Designing a minibinder against MutT

The target is the 8-oxo-dGTP pyrophosphatase MutT, a NUDIX family protein from Flavobacteriaceae.

Target sequence: MLRLRELENLDIEQKKPKQAAVMAVFYPGLQEETRFVLILRKTYRGVHSNQIGFPGGRVEEHDEDLMQTALRETEEEVGIPRSEVTVLRELTRLYIPPSNFWVQPYMGLMQRTPQLVPQEEEVESVLEIDLDEFMSESCLTTQTLSTSYAKDISVPAFLLSGHVVWGATAMMLSEMKDILKQTL

Starting binder sequence: MVELDLDFASMTREELREKVPELKRELREARENGASDDAIRRLRLLYQLYVIIYFLLYADDDDDV

Backbone model:
């Protein structure tokens, strides 16, 4: 007997989705604060997503698996050396209907303050997020959208370092926060 | 600039589980004893990182989906 999720996955696979992976990397900041990074992208791709996301990208021919995709893209986009990241966990993979992507998120740790170098062609800026700001309830908000199907829809969002983050990135952030809330 | 050497790969699940409350107690005691701001920041960083390590590796995180 198929579960509801299995039926939904069968419907998605008929659309032949593209594969991508992203990475949340925790690290010590210069003032010994715990941080992770998001990026503001120069060029938006897709129908209904914002420009803020985790480092990551589409699988390429030479990637051995999705973890290597996430590590490679993170190094390319923000300069975090893949050899210095210990991958600790996967999050739940996420289908993004407007772009027809499966996205596999990973969470990892770097034990030193990285030298962040935005990729000139794709990254507008790197957003360093303070773990304390992220774990606070004060960053939870809503974003109002108008879509081709509905007007003035409110969706959950995070307000982080003056930026409103919603959509797929907010869903991944929400799962991350749920995992960490057990003690933090 | 900030560089850590956390050897959590050699720790058992139980050792990691006990590391979190140990660091919380050390942080509380450091504050009560008037430790420097630098010492407090370092202990807080270590506490947060070991919480992250433990829960990403071992917490009850089953997606019942």
């Amino acid at each position: 007997m198929l579960r509801l999720r299995e039926l939904e996955n069968l419907d998605i696979e008929q659309k032949k989705p593209k594969q991508a992976a992203v990475m949340a990397v925790f690290y010590p900041g210069l003032q010994e604060e715990t941080r992770f990074v998001l990026i503001l992208r120069k060029t938006y791709r897709g129908v209904h997503s914002n420009q803020i996301g985790f480092p990551g990208g589409r699988v390429e021919e030479h990637d051995e698996d999705l973890m290597q995709t996430a590590l490679r893209e993170t190094e390319e986009e923000v300069g975090i050396p893949r050899s210095e990241v210990t991958v600790l966990r996967e999050l739940t993979r996420l289908y993004i209907p407007p772009s027809n992507f499966w996205v596999q998120p990973y969470m990892g740790l770097m034990q030193r303050t990285p030298q962040l170098v935005p990729q000139e062609e794709e990254v507008e800026s790197v957003l360093e997020i303070d773990l304390d700001e992220f774990m606070s309830e004060s960053c939870l908000t809503t974003q109002t959208l108008s879509t081709s199907y509905a007007k003035d829809i409110s969706v959950p969002a995070f307000l982080l370092s003056g930026h409103v983050v919603w959509g797929a990135t907010a869903m991944m952030l929400s799962e991350m926060k749920d995992i960490l809330k057990q003690t933090l | 600039m900030v560089e850590l050497d956390l050897d959590f790969a050699s720790m058992t699940r139980e050792e990691l589980r006990e590391k979190v409350p140990e660091l919380k107690r050390e942080l509380r005691e450091a504050r009560e004893n008037g430790a420097s701001d630098d010492a407090i920041r370092r202990l807080r960083l270590l506490y947060q990182l070991y919480v992250i390590i433990y829960f990403l590796l071992y917490a009850d995180d089953d997606d019942d989906v």

Every structure and binding outcome described here is a computational prediction, not a measurement.

The binder is first altered by V to A at position 2, and its predicted grip on the target loosens sharply. In the binder's opening loop, valine nestles against target P28, L30 and E32. Alanine keeps the backbone hydrogen bonds to target T113 but loses L30 and E32, suggesting that those bonds need help from the side chain. The starting design remains the baseline.

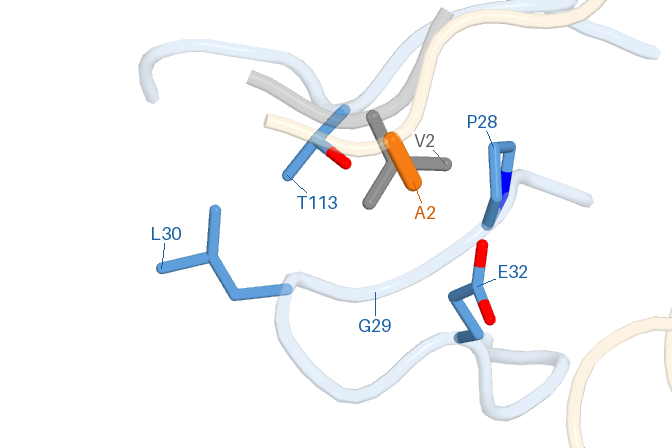
V to A at position 2, with the old side chain in gray, the new one in orange, and target P28, G29, L30, E32 and T113 in blue. The close-ups each come from a single predicted structure, whose polar contacts are dashed; the description keeps to bonds found in a majority of the models.

Per the model, R to M at position 41 probably impairs recognition of the target. The mutation removes a positive charge from the binder's second helix, but both side chains only graze target Q31 and E32, so the contacts do not explain the loss.

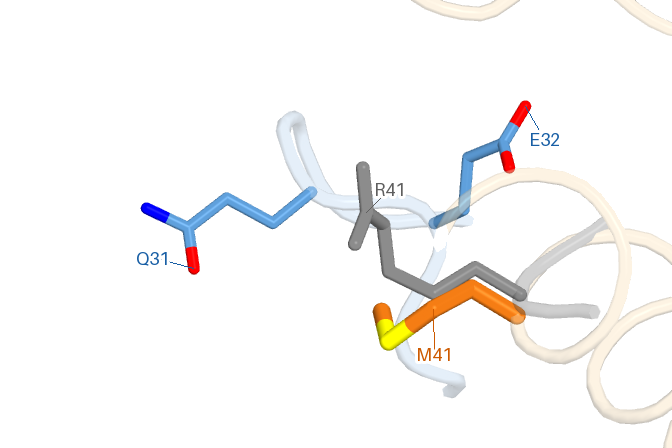
R to M at position 41, beside target Q31 and E32.

Binding-wise, the mutant with L to Y at position 4 is predicted to be badly impaired. Leucine in this loop rests against target P28 and Q111. Tyrosine keeps P28 and the backbone bond to Q111 but leans toward target E32, forming a hydrogen bond. Binder V2 meanwhile loses its packing, so the larger ring may be crowding out a useful neighbor.

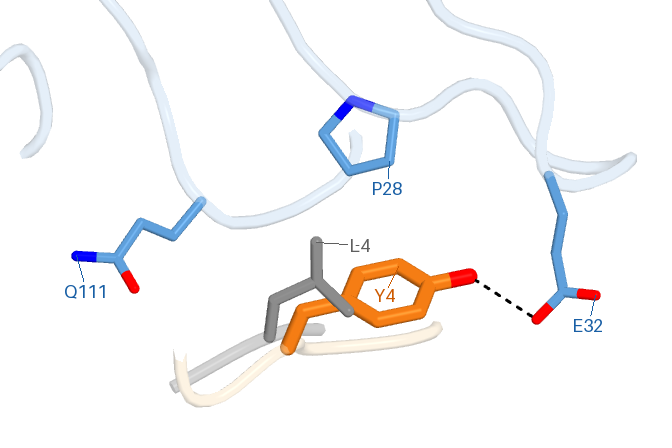
L to Y at position 4, with target P28, E32 and Q111.

Predicted affinity after L to F at position 45 is greatly reduced. This second-helix residue still meets target P28 and E32 but trades T34 for E33, and binder Q48 also stops resting against target T34. The rigid ring seems to fit less well than leucine.

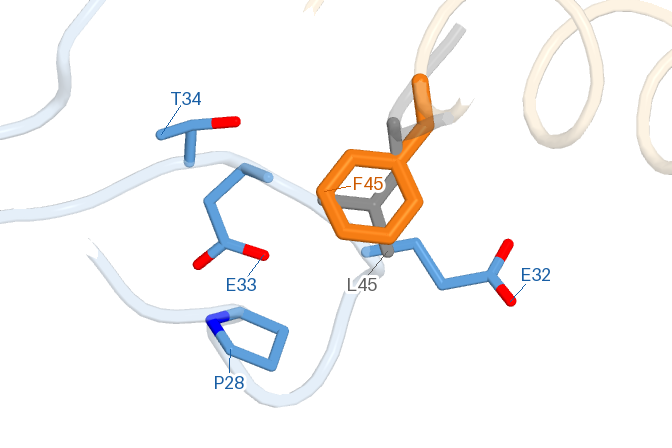
L to F at position 45, with target P28, E32, E33 and T34.

Changing I to L at position 52 greatly loosens the binder's modelled grip. Isoleucine in the second helix sits against the ring of target F26, whereas leucine cannot be placed with confidence. The two differ only in branching, so shape may matter, but there are no reliable new contacts to confirm it.

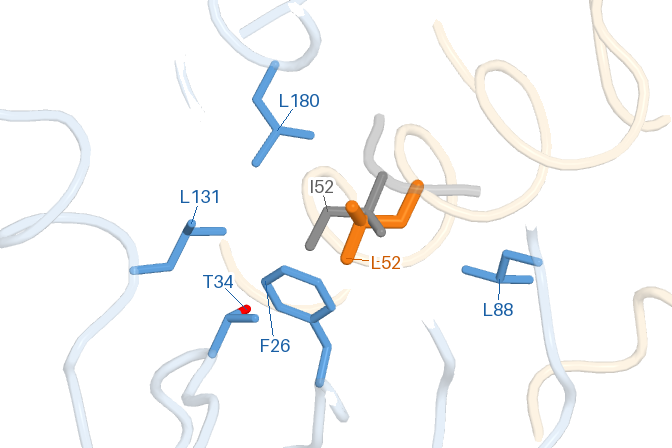
I to L at position 52, with target F26, T34, L88, L131 and L180.

According to the model, E to W at position 3 probably harms recognition severely. Glutamate lies along target R112, while tryptophan spreads across a patch including target F26, P28, T34 and L109. Binder V2 loses target P28 and L30 and its backbone pairing with T113. The new contacts apparently cost the loop its original seating.

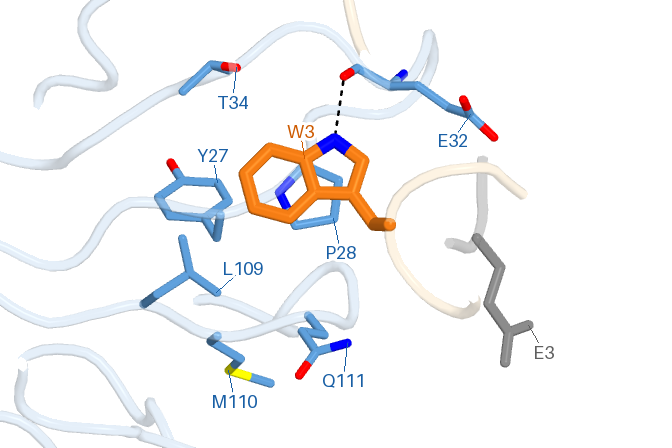
E to W at position 3, with the old binder laid onto the new pose near target Y27, P28, E32, T34, L109, M110 and Q111.

In binding terms, the mutant with D to E at position 61 is predicted to be about unchanged. Neither acidic side chain makes lasting contact with the target from the binder's tail. The mutation is not kept.

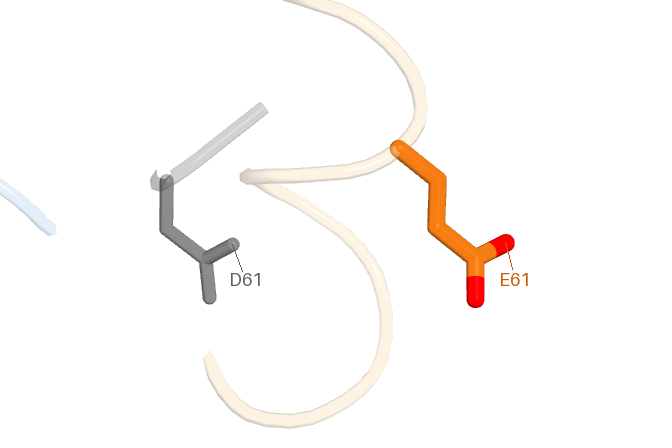
D to E at position 61, with the old binder laid onto the new pose and no target residue close enough to draw.

Expected affinity after Q to I at position 48 is reduced. From the second helix, glutamine hydrogen bonds to target T34 and D132 and touches L131. Isoleucine has no amide to make those bonds and retains only packing with T34, which suggests that this spot rewards a polar group.

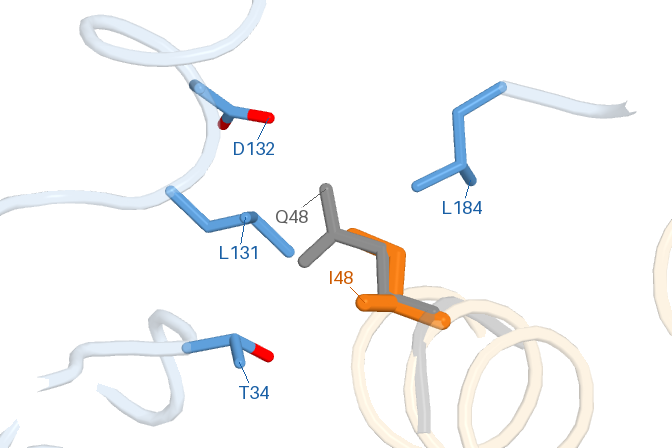
Q to I at position 48, with target T34, L131, D132 and L184.

The binder is next altered by L to V at position 45, and its predicted hold becomes much weaker. Like phenylalanine, valine exchanges target T34 for E33 and costs binder Q48 its packing against T34. Since a larger and a smaller hydrophobic residue both fall short, leucine's particular shape is the likely advantage.

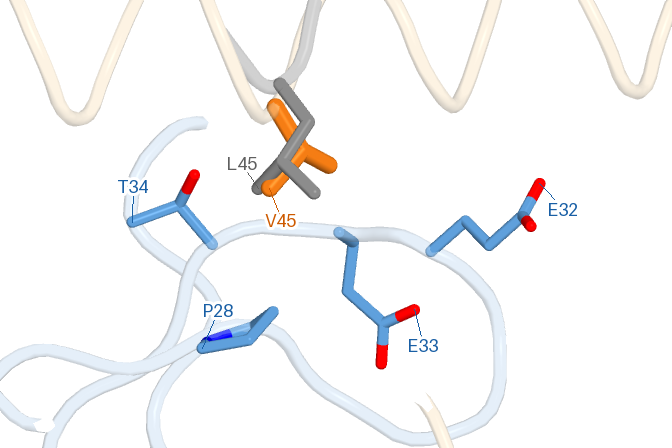
L to V at position 45, with target P28, E32, E33 and T34.

Per the model, L to P at position 6 probably impairs recognition a great deal. Leucine lies against target Q111 and hydrogen bonds to it through the backbone, while proline hardly reaches it. Binder L4 also loses target P28, and binder F8 loses target L88. Proline, which is constrained and lacks a backbone NH, may reshape the loop.

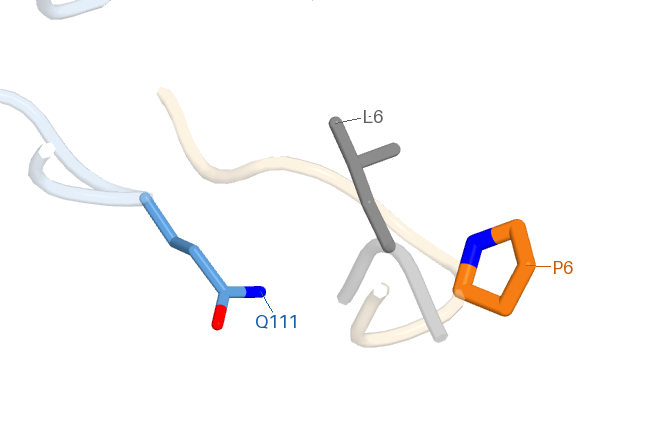
L to P at position 6, beside target Q111.

Binding-wise, the mutant with D to P at position 64 is predicted to be improved. Neither residue stays in contact with the target, so direct contacts offer no explanation. Stiffening the tail or removing some of its negative charge might help. This mutant becomes the baseline, and the mutations that follow are made on it.

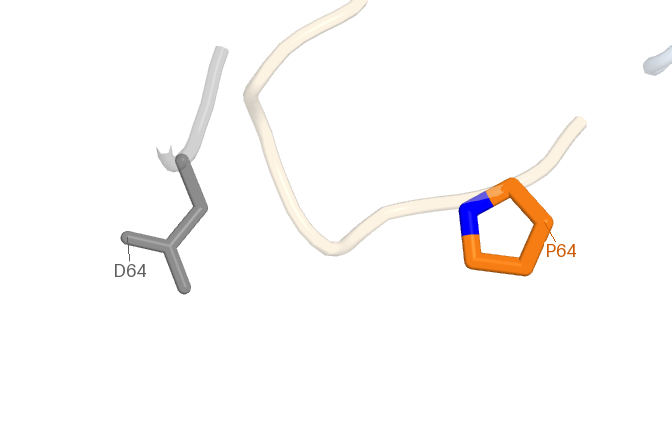
D to P at position 64, with the old binder laid onto the new pose and no target residue close enough to draw.

Computed affinity after L to A at position 57 is reduced. Leucine in the second helix makes a hydrophobic contact with target L88, which alanine seems too short to maintain. A salt bridge between binder D60 and target R89 also disappears, and a new hydrogen bond from binder Y47 to the backbone of target T183 does not make up the difference.

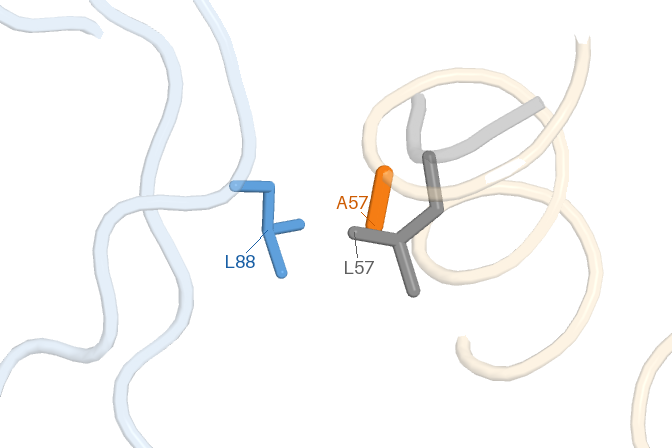
L to A at position 57, beside target L88.

Altering the binder by F to L at position 8 loosens its predicted grip considerably. The loop's phenylalanine spans target strand residues T86, L88 and L109, but leucine misses L88. The breadth of the aromatic ring probably suits this surface.

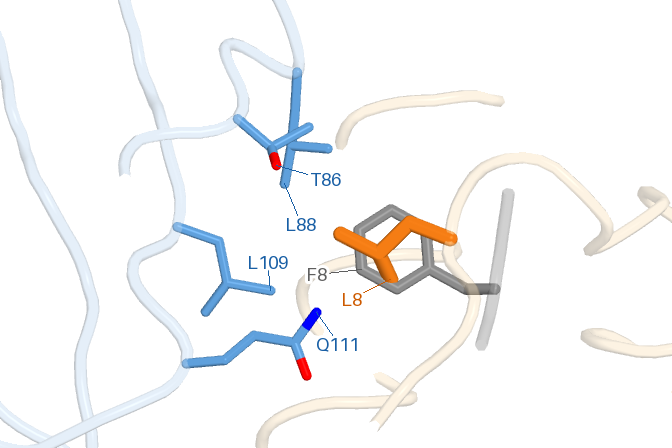
F to L at position 8, with target T86, L88, L109 and Q111.

The model indicates that V to D at position 2 probably damages recognition badly. Valine's packing and its backbone bonds to target T113 vanish, and aspartate puts a negative charge near target E32. Repulsion likely compounds the loss of a hydrophobic side chain.

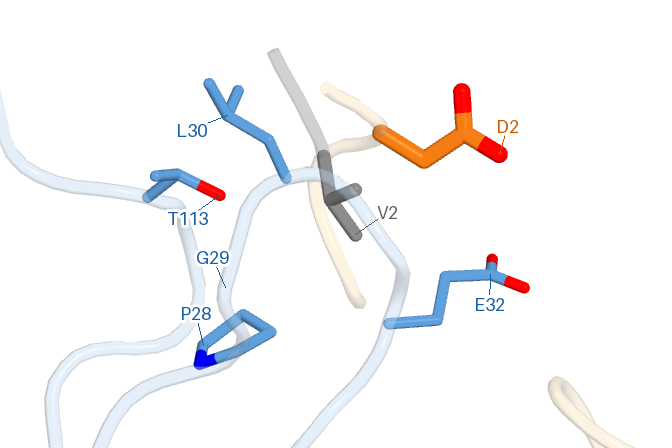
V to D at position 2, with target P28, G29, L30, E32 and T113.

As for binding, the mutant with A to L at position 59 is predicted to be heavily impaired. In the loop after the second helix, alanine only brushes target R89, I179 and Q182, while leucine settles against R89 and I179. These closer contacts leave the decline unexplained.

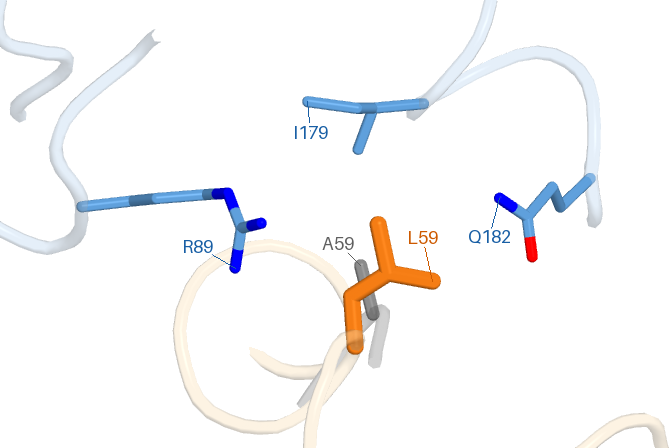
A to L at position 59, with target R89, I179 and Q182.

Predicted affinity after V to Y at position 2 is reduced. Tyrosine keeps the backbone pairing with target T113 and adds a hydrogen bond to target E32, but it gives up target L30, and binder R42 loses its packing against E32. Alanine and aspartate also lose L30, hinting that this contact is part of valine's value.

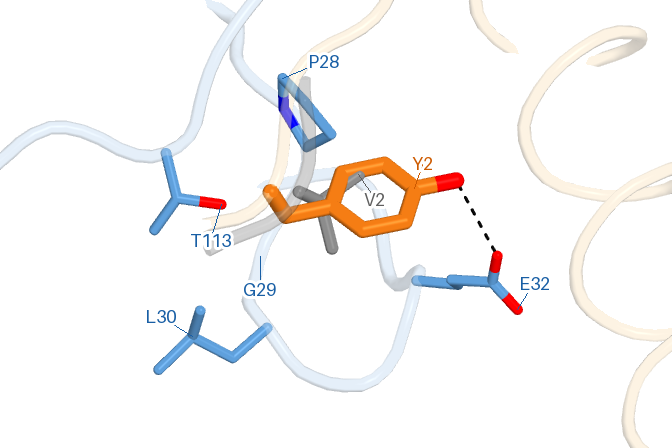
V to Y at position 2, with target P28, G29, L30, E32 and T113.

The binder is altered by L to H at position 6, and its modelled grip slackens. Histidine only skims target Q111, although binder D7 and F8 pick up hydrogen bonds to it. As with proline, binder L4 loses target P28 and binder F8 loses target L88. Leucine thus appears to help position the loop on either side of it.

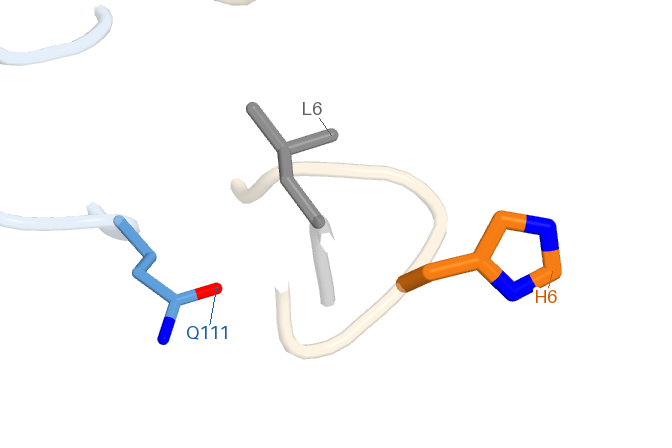
L to H at position 6, beside target Q111.

Per the model, F to A at position 55 probably enhances recognition of the target. Phenylalanine in the second helix leans on target Q182 and T183. Alanine instead meets I179 and L180 of the same target helix, and its backbone hydrogen bonds to target R89. Removing the ring may let the binder settle closer. This mutant becomes the baseline.

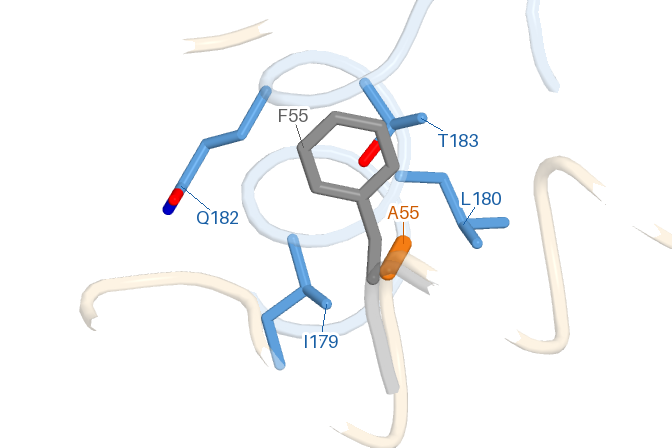
F to A at position 55, with target I179, L180, Q182 and T183.

The best design overall combines D to P at position 64 with F to A at position 55. It is predicted to bind far better than the starting design, and its interface is modelled with confidence.

Final binder sequence: MVELDLDFASMTREELREKVPELKRELREARENGASDDAIRRLRLLYQLYVIIYALLYADDDDPV

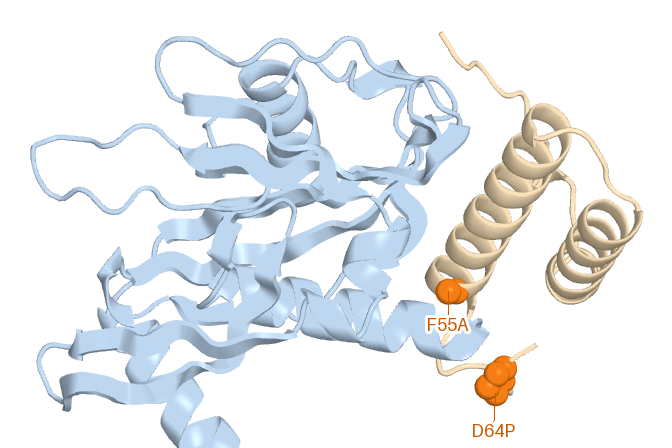
The final complex, with the target in pale blue, the binder in pale orange, and the side chains that differ from the start as orange spheres.

For this target, the predictions favor a binder whose opening loop pairs its backbone with target Q111 and T113 and carries closely fitted hydrophobic side chains. That means valine at position 2 against target P28 and L30, leucines at 4 and 6 beside target Q111, and phenylalanine at 8 across target T86, L88 and L109.

Along the second helix, they favor leucine at 45, isoleucine at 52 against target F26, and leucine at 57 against target L88, with a hydrogen-bonding glutamine at 48 and a small alanine at 55. Binder R42, R44 and D60 form salt bridges to target E32, D132 and R89, respectively, though none is mutated to test its worth. Proline is preferred to aspartate at 64, even without steady target contact.

The predictions argue against a negative charge at position 2 near target E32, against extra bulk at 2, 3, 4, 45 or 59, and against trimming the side chains at 2, 8, 45 or 57. They favor keeping the existing fit over gaining new contacts that displace a well-seated neighbor.